The target was monooxygenase nsrQ, from leotiomyceta.

Target sequence: MPAPAEVQAATLEKFIQGWAGWTPDGFLANWSEDCTQKTLPFSSGVPLRTRADTEKLFPVLMSLMSNFTLDIHNVVHDAPQGKAVIYALTKADTPFGPYRNEHAIFLWFNEIGDRVQKIEEMFDAVVMQEFLPKLDKYVADNKMQLGAKFS

Starting nanobody (numbered sequentially, like the target): QVQLQESGGGLVQAGGSLRLSCAASEHTDSIQSVGWFRQAPGKEREFVAAIRVIGGTTYYADSVKGRFTISRDNAKRTQYLQMSSLKPEDTAVYYCAAIKNYVPNFRVSKVDYWGQGTQVTVSS

All structures and outcomes here were computed, so each verdict reflects a predicted interface rather than a laboratory measurement.

## Trial 1: Q32N

Q32N, in the binder's CDR1, made predicted affinity fall steeply. Glutamine had rested against target residues D71 and I72 and hydrogen-bonded to the backbone of I72. Asparagine offered the same amide on a shorter arm and may have lacked the reach in this setting, but the variant could not be placed reliably enough to tell. The starting design remained the current lead.

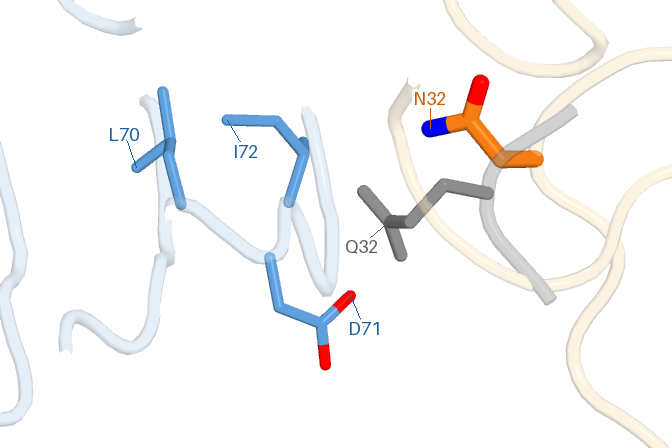
Q32N beside target L70, D71 and I72, with the old side chain in gray, the new one in orange and the target's residues in blue. The close-ups each come from a single predicted structure, whose polar contacts are dashed; some don't hold up in repeat predictions, and the text doesn't count them.

## Trial 2: G55L

With G55L in CDR2, predicted affinity rose sharply. Glycine had made no lasting contact, whereas leucine lay against target E13 and V75, and binder T57 gained a hydrogen bond to E13. The new side chain probably helped by covering nonpolar surface between the helix bearing E13 and the strand bearing V75. This variant became the current lead.

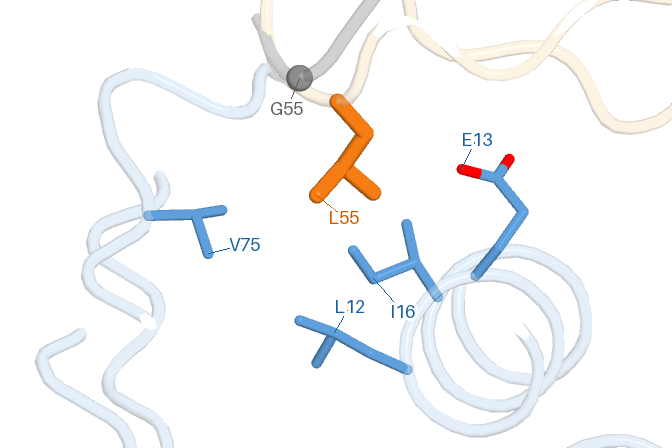
G55L with target L12, E13, I16 and V75.

## Trial 3: D29S

The CDR1 change D29S left predicted affinity about level. Neither aspartate nor serine touched the target consistently, so the lost negative charge seemed to have had little part in recognition. The change was not kept.

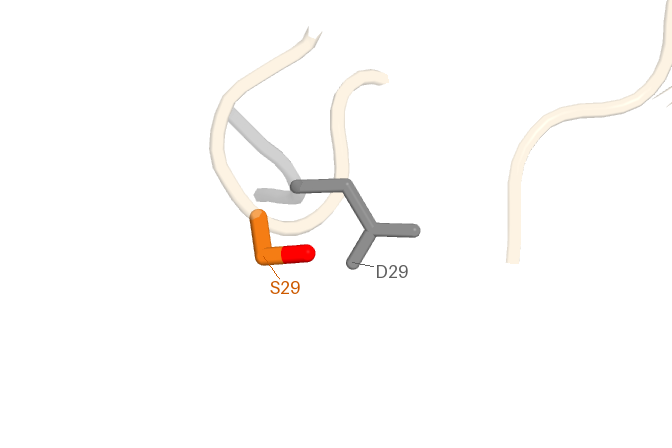
D29S, with no target residue close enough to be drawn.

## Trial 4: Y102K

Predicted affinity fell heavily with Y102K in CDR3. The tyrosine had nestled against I16, Q17 and A20 of the target helix and L70 and I72 of the strand. It had also hydrogen-bonded to E13 and, backbone to backbone, to L70. The lysine variant had no dependable binding geometry and was discarded. A flexible, charged chain was presumably a poor substitute for a ring on this largely nonpolar patch.

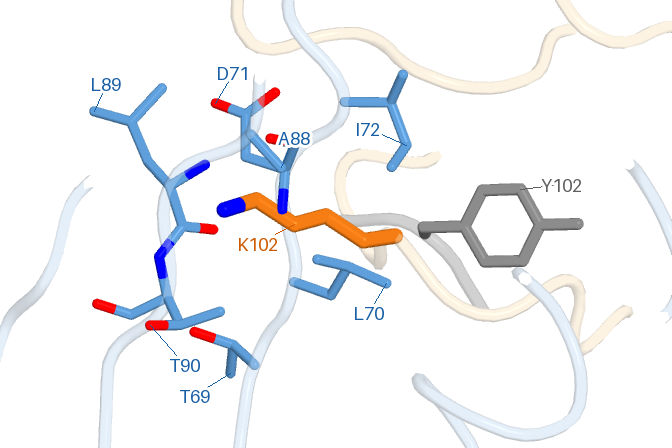
Y102K laid onto the earlier design's pose, near target residues including T69, L70, D71 and I72.

## Trial 5: L55Y

L55Y produced no appreciable shift in predicted affinity. Tyrosine preserved leucine's contacts with target E13 and V75, reached I16 and I72, and hydrogen-bonded to E13. Elsewhere in the binder, however, I54 lost contact with V75, Y102 lost contact with I72, and T57 gave up its hydrogen bond to E13. The larger ring appeared to gain at its neighbors' expense, and leucine stayed.

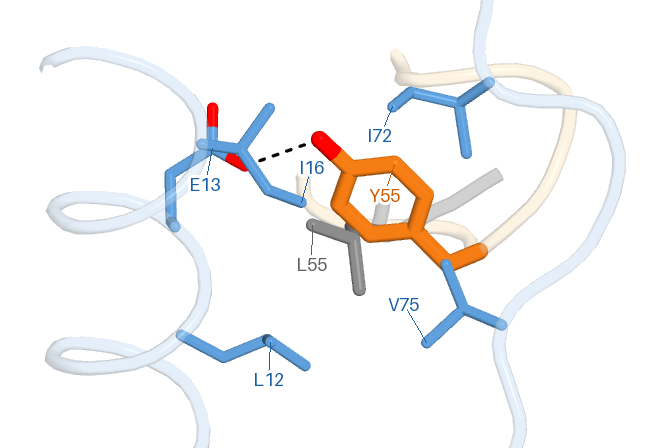
L55Y among target L12, E13, I16, I72 and V75.

## Trial 6: Y102F

Predicted affinity held steady under Y102F. Without the hydroxyl, the hydrogen bond to target E13 disappeared, but the ring still met I16, Q17, A20, L70 and I72, and the backbone bond to L70 survived. Set beside the lysine result, this suggested that the ring mattered much more than its polar tip. The current lead retained tyrosine.

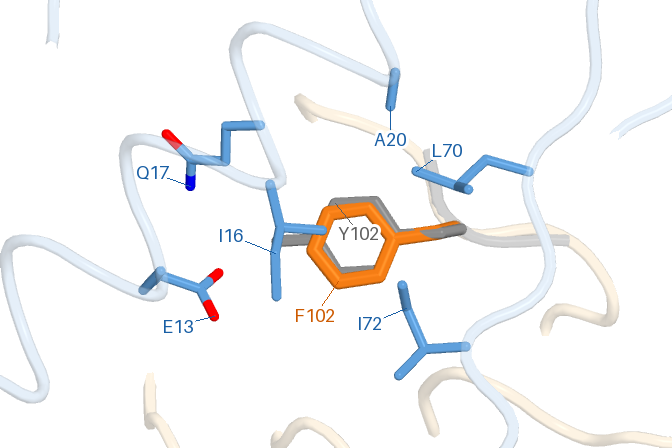
Y102F with target E13, I16, Q17, A20, L70 and I72.

## Trial 7: L55I

L55I lowered predicted affinity and was dropped. Isoleucine still touched target V75 but no longer lay against E13, while binder I54 lost its V75 contact and T57 its hydrogen bond to E13. Because the two isomers are similarly hydrophobic, shape was the likely cause: branching next to the backbone may have kept isoleucine from spanning helix and strand.

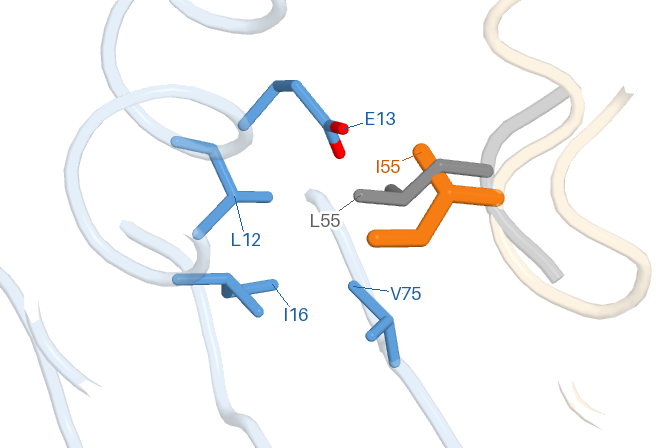
L55I beside target L12, E13, I16 and V75.

## Trial 8: I99F

I99F, in CDR3, raised predicted affinity and entered the current lead. Neither residue made a persistent contact with the target, so the contacts did not explain the gain. The aromatic ring might have supported the loop from within the nanobody, though that remained conjecture.

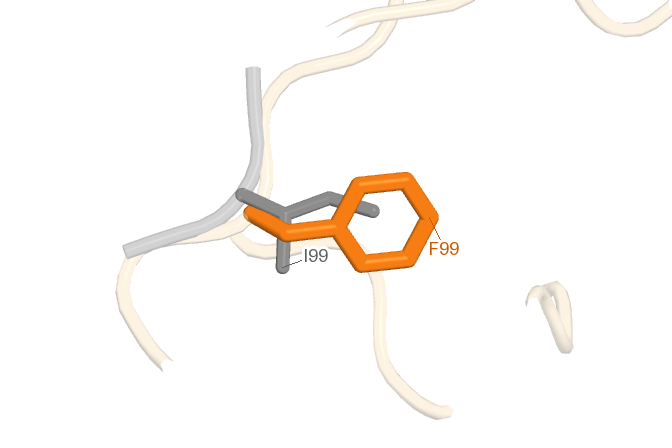
I99F, with no target residue within drawing distance.

## Trial 9: Y102K

Y102K, now made with F99 present, again sent predicted affinity far down. Tyrosine had held the same helix and strand residues as before, with hydrogen bonds to target E13 and the L70 backbone, and no trustworthy complex emerged with lysine. Whatever F99 contributed, it apparently could not make up for the missing ring, and Y102 was retained.

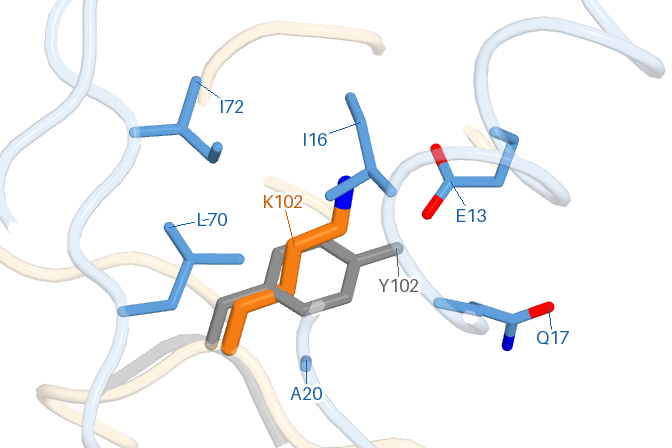
Y102K overlaid on the earlier design's pose, with target E13, I16, Q17, A20, L70 and I72.

## Trial 10: P104F

A large fall in predicted affinity followed P104F in CDR3. Proline had sat against A20 and G21, two small residues of the target helix that allow a close approach. The variant's position on the target was uncertain. Phenylalanine may have been too bulky there, or the loop may have needed proline's restricted backbone. Proline stayed.

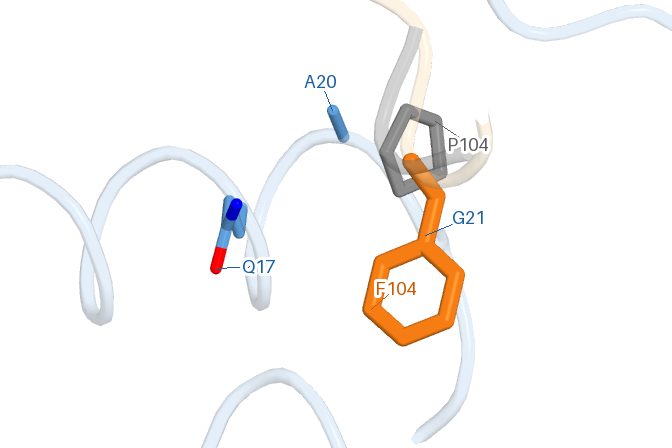
P104F next to target Q17, A20 and G21.

## Trial 11: L55N

Predicted affinity fell with L55N. In the current lead, leucine touched target L12, E13 and V75. Asparagine exchanged all of this for a hydrogen bond to E13, and binder T57 lost its own bond to that glutamate. A polar link seemed a poor return for the nonpolar surface given up, and the change was set aside.

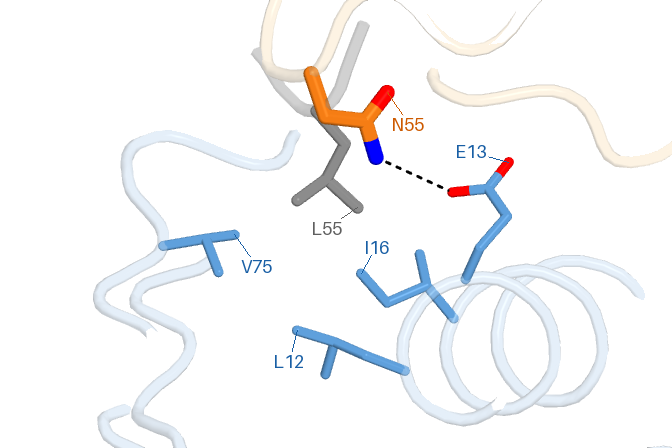
L55N with target L12, E13, I16 and V75.

## Trial 12: T58P

After T58P in CDR2, predicted affinity was essentially unchanged. Neither threonine nor proline engaged the target in a sustained way, and the backbone apparently tolerated proline even beside T57, a binder residue that did. The change was not carried forward.

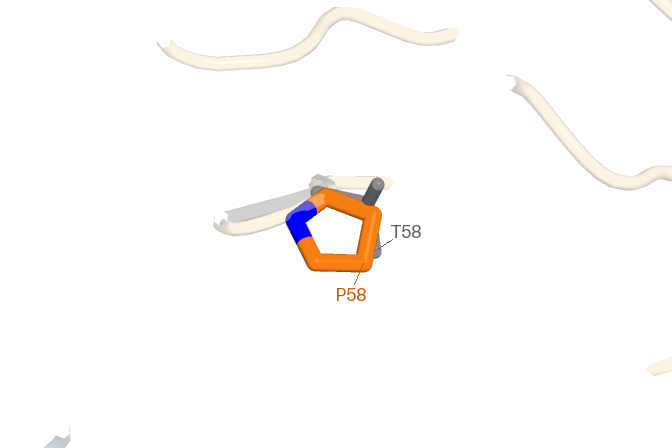
T58P, with no target residue near enough to show.

## Trial 13: Q32N

Q32N, made this time alongside L55 and F99, raised predicted affinity and joined the current lead. Here glutamine had hydrogen-bonded to target D71 as well as to the I72 backbone. Asparagine kept both bonds while shedding glutamine's packing against those residues, so the contacts alone did not account for the rise.

The same change had been very damaging in the starting design. G55L, I99F or both may have settled the binder where a shorter amide fitted better, but no variant separated their influence.

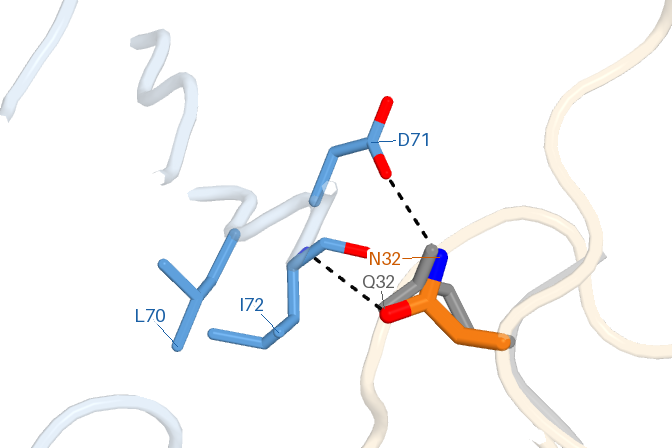
Q32N alongside target L70, D71 and I72.

## Trial 14: N32V

N32V caused a steep fall in predicted affinity and was rejected. Valine's side chain could not hydrogen-bond to target D71 or the I72 backbone, and the nanobody shifted so that V32 lay against A5, E6 and A9. Binder Y102 picked up a contact with V75, but S30 lost its hydrogen bond to D71, I54 its contact with I72, and T57 its packing against E13. The amide had probably helped keep the binder aligned with the strand.

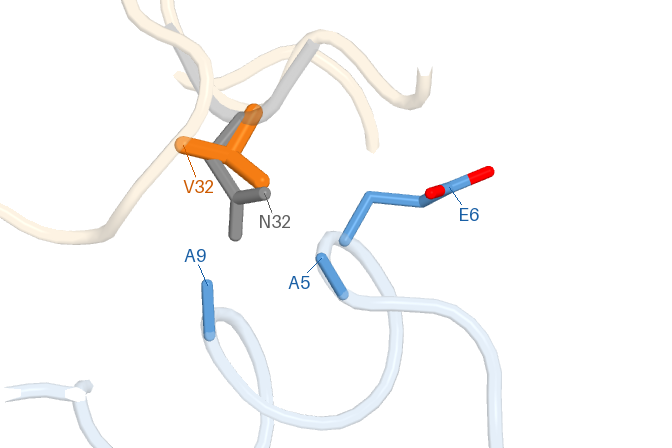
N32V near target A5, E6 and A9, with the old binder laid onto the new pose.

## Trial 15: N101T

N101T, in CDR3, left predicted affinity much as it was. Asparagine had leaned on target T69, whereas threonine only grazed T69 and L70. That this contact could loosen without evident cost suggested a minor role for it. The current lead kept asparagine.

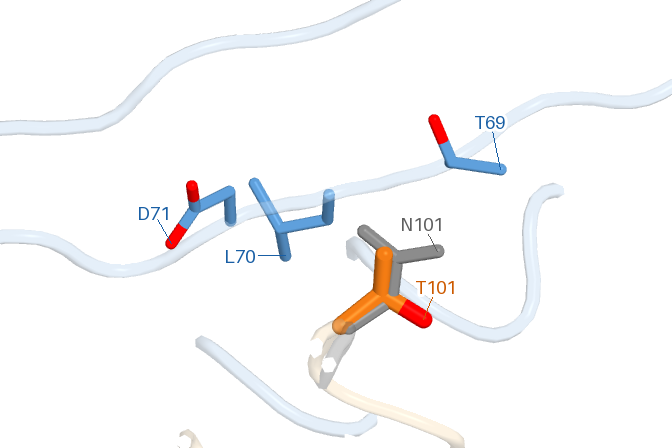
N101T beside target T69, L70 and D71.

## Trial 16: S30D

With S30D in CDR1, predicted affinity fell. Serine had hydrogen-bonded to target D71, which the new aspartate scarcely brushed. An ionized carboxylate cannot donate a hydrogen bond as a hydroxyl does, and repulsion between the two acids probably added to the loss. Serine was retained.

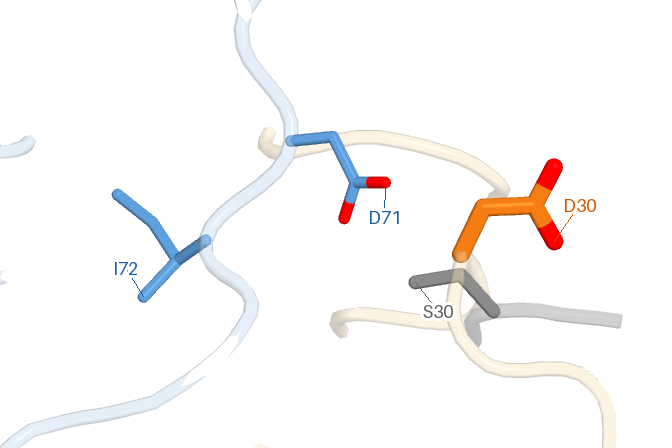
S30D next to target D71 and I72.

## The resulting design and the target's preferences

The best design overall came from trial 13 and carried G55L, I99F and Q32N. Its interface was modelled with confidence, and its predicted affinity stood far above that of the starting nanobody.

Final sequence: QVQLQESGGGLVQAGGSLRLSCAASEHTDSINSVGWFRQAPGKEREFVAAIRVILGTTYYADSVKGRFTISRDNAKRTQYLQMSSLKPEDTAVYYCAAFKNYVPNFRVSKVDYWGQGTQVTVSS

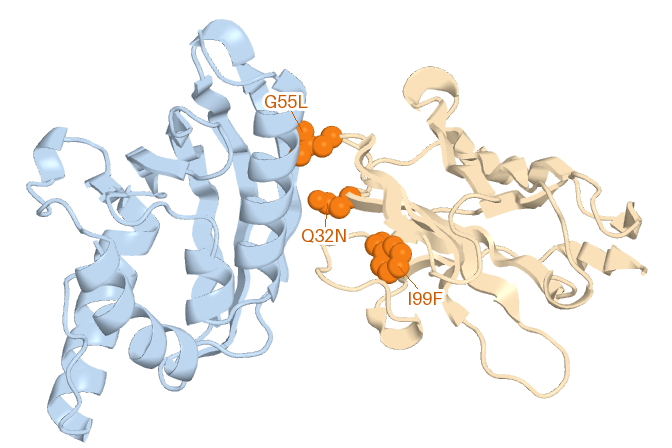
The whole final complex, with the target in pale blue, the binder in pale orange and the side chains that differ from the start as orange spheres.

The predictions favored a binder that covered both the target helix from L12 to G21 and the strand from T69 to V75. An aromatic ring at binder position 102, tyrosine or phenylalanine, bridged the two. Position 55 did best with a side chain that packed against both E13 and V75, as leucine and tyrosine did. Around these, binder I54 lay along the strand and compact P104 fitted against the helix, while F99 was preferred despite making no steady contact.

Polar recognition centered on two target acids. E13 formed a salt bridge with binder R52 and hydrogen bonds with T57 and Y102, although R52 and T57 were never varied and the Y102 hydroxyl was dispensable. Near D71 and the I72 backbone, the predictions favored neutral hydrogen-bond donors: serine at binder position 30 and an amide at 32, whose better length depended on the rest of the binder.

The predictions argued against lysine at 102, phenylalanine at 104, valine at 32, aspartate at 30, and glycine, isoleucine or asparagine at 55. They were largely indifferent to the changes tried at 29, 58 and 101.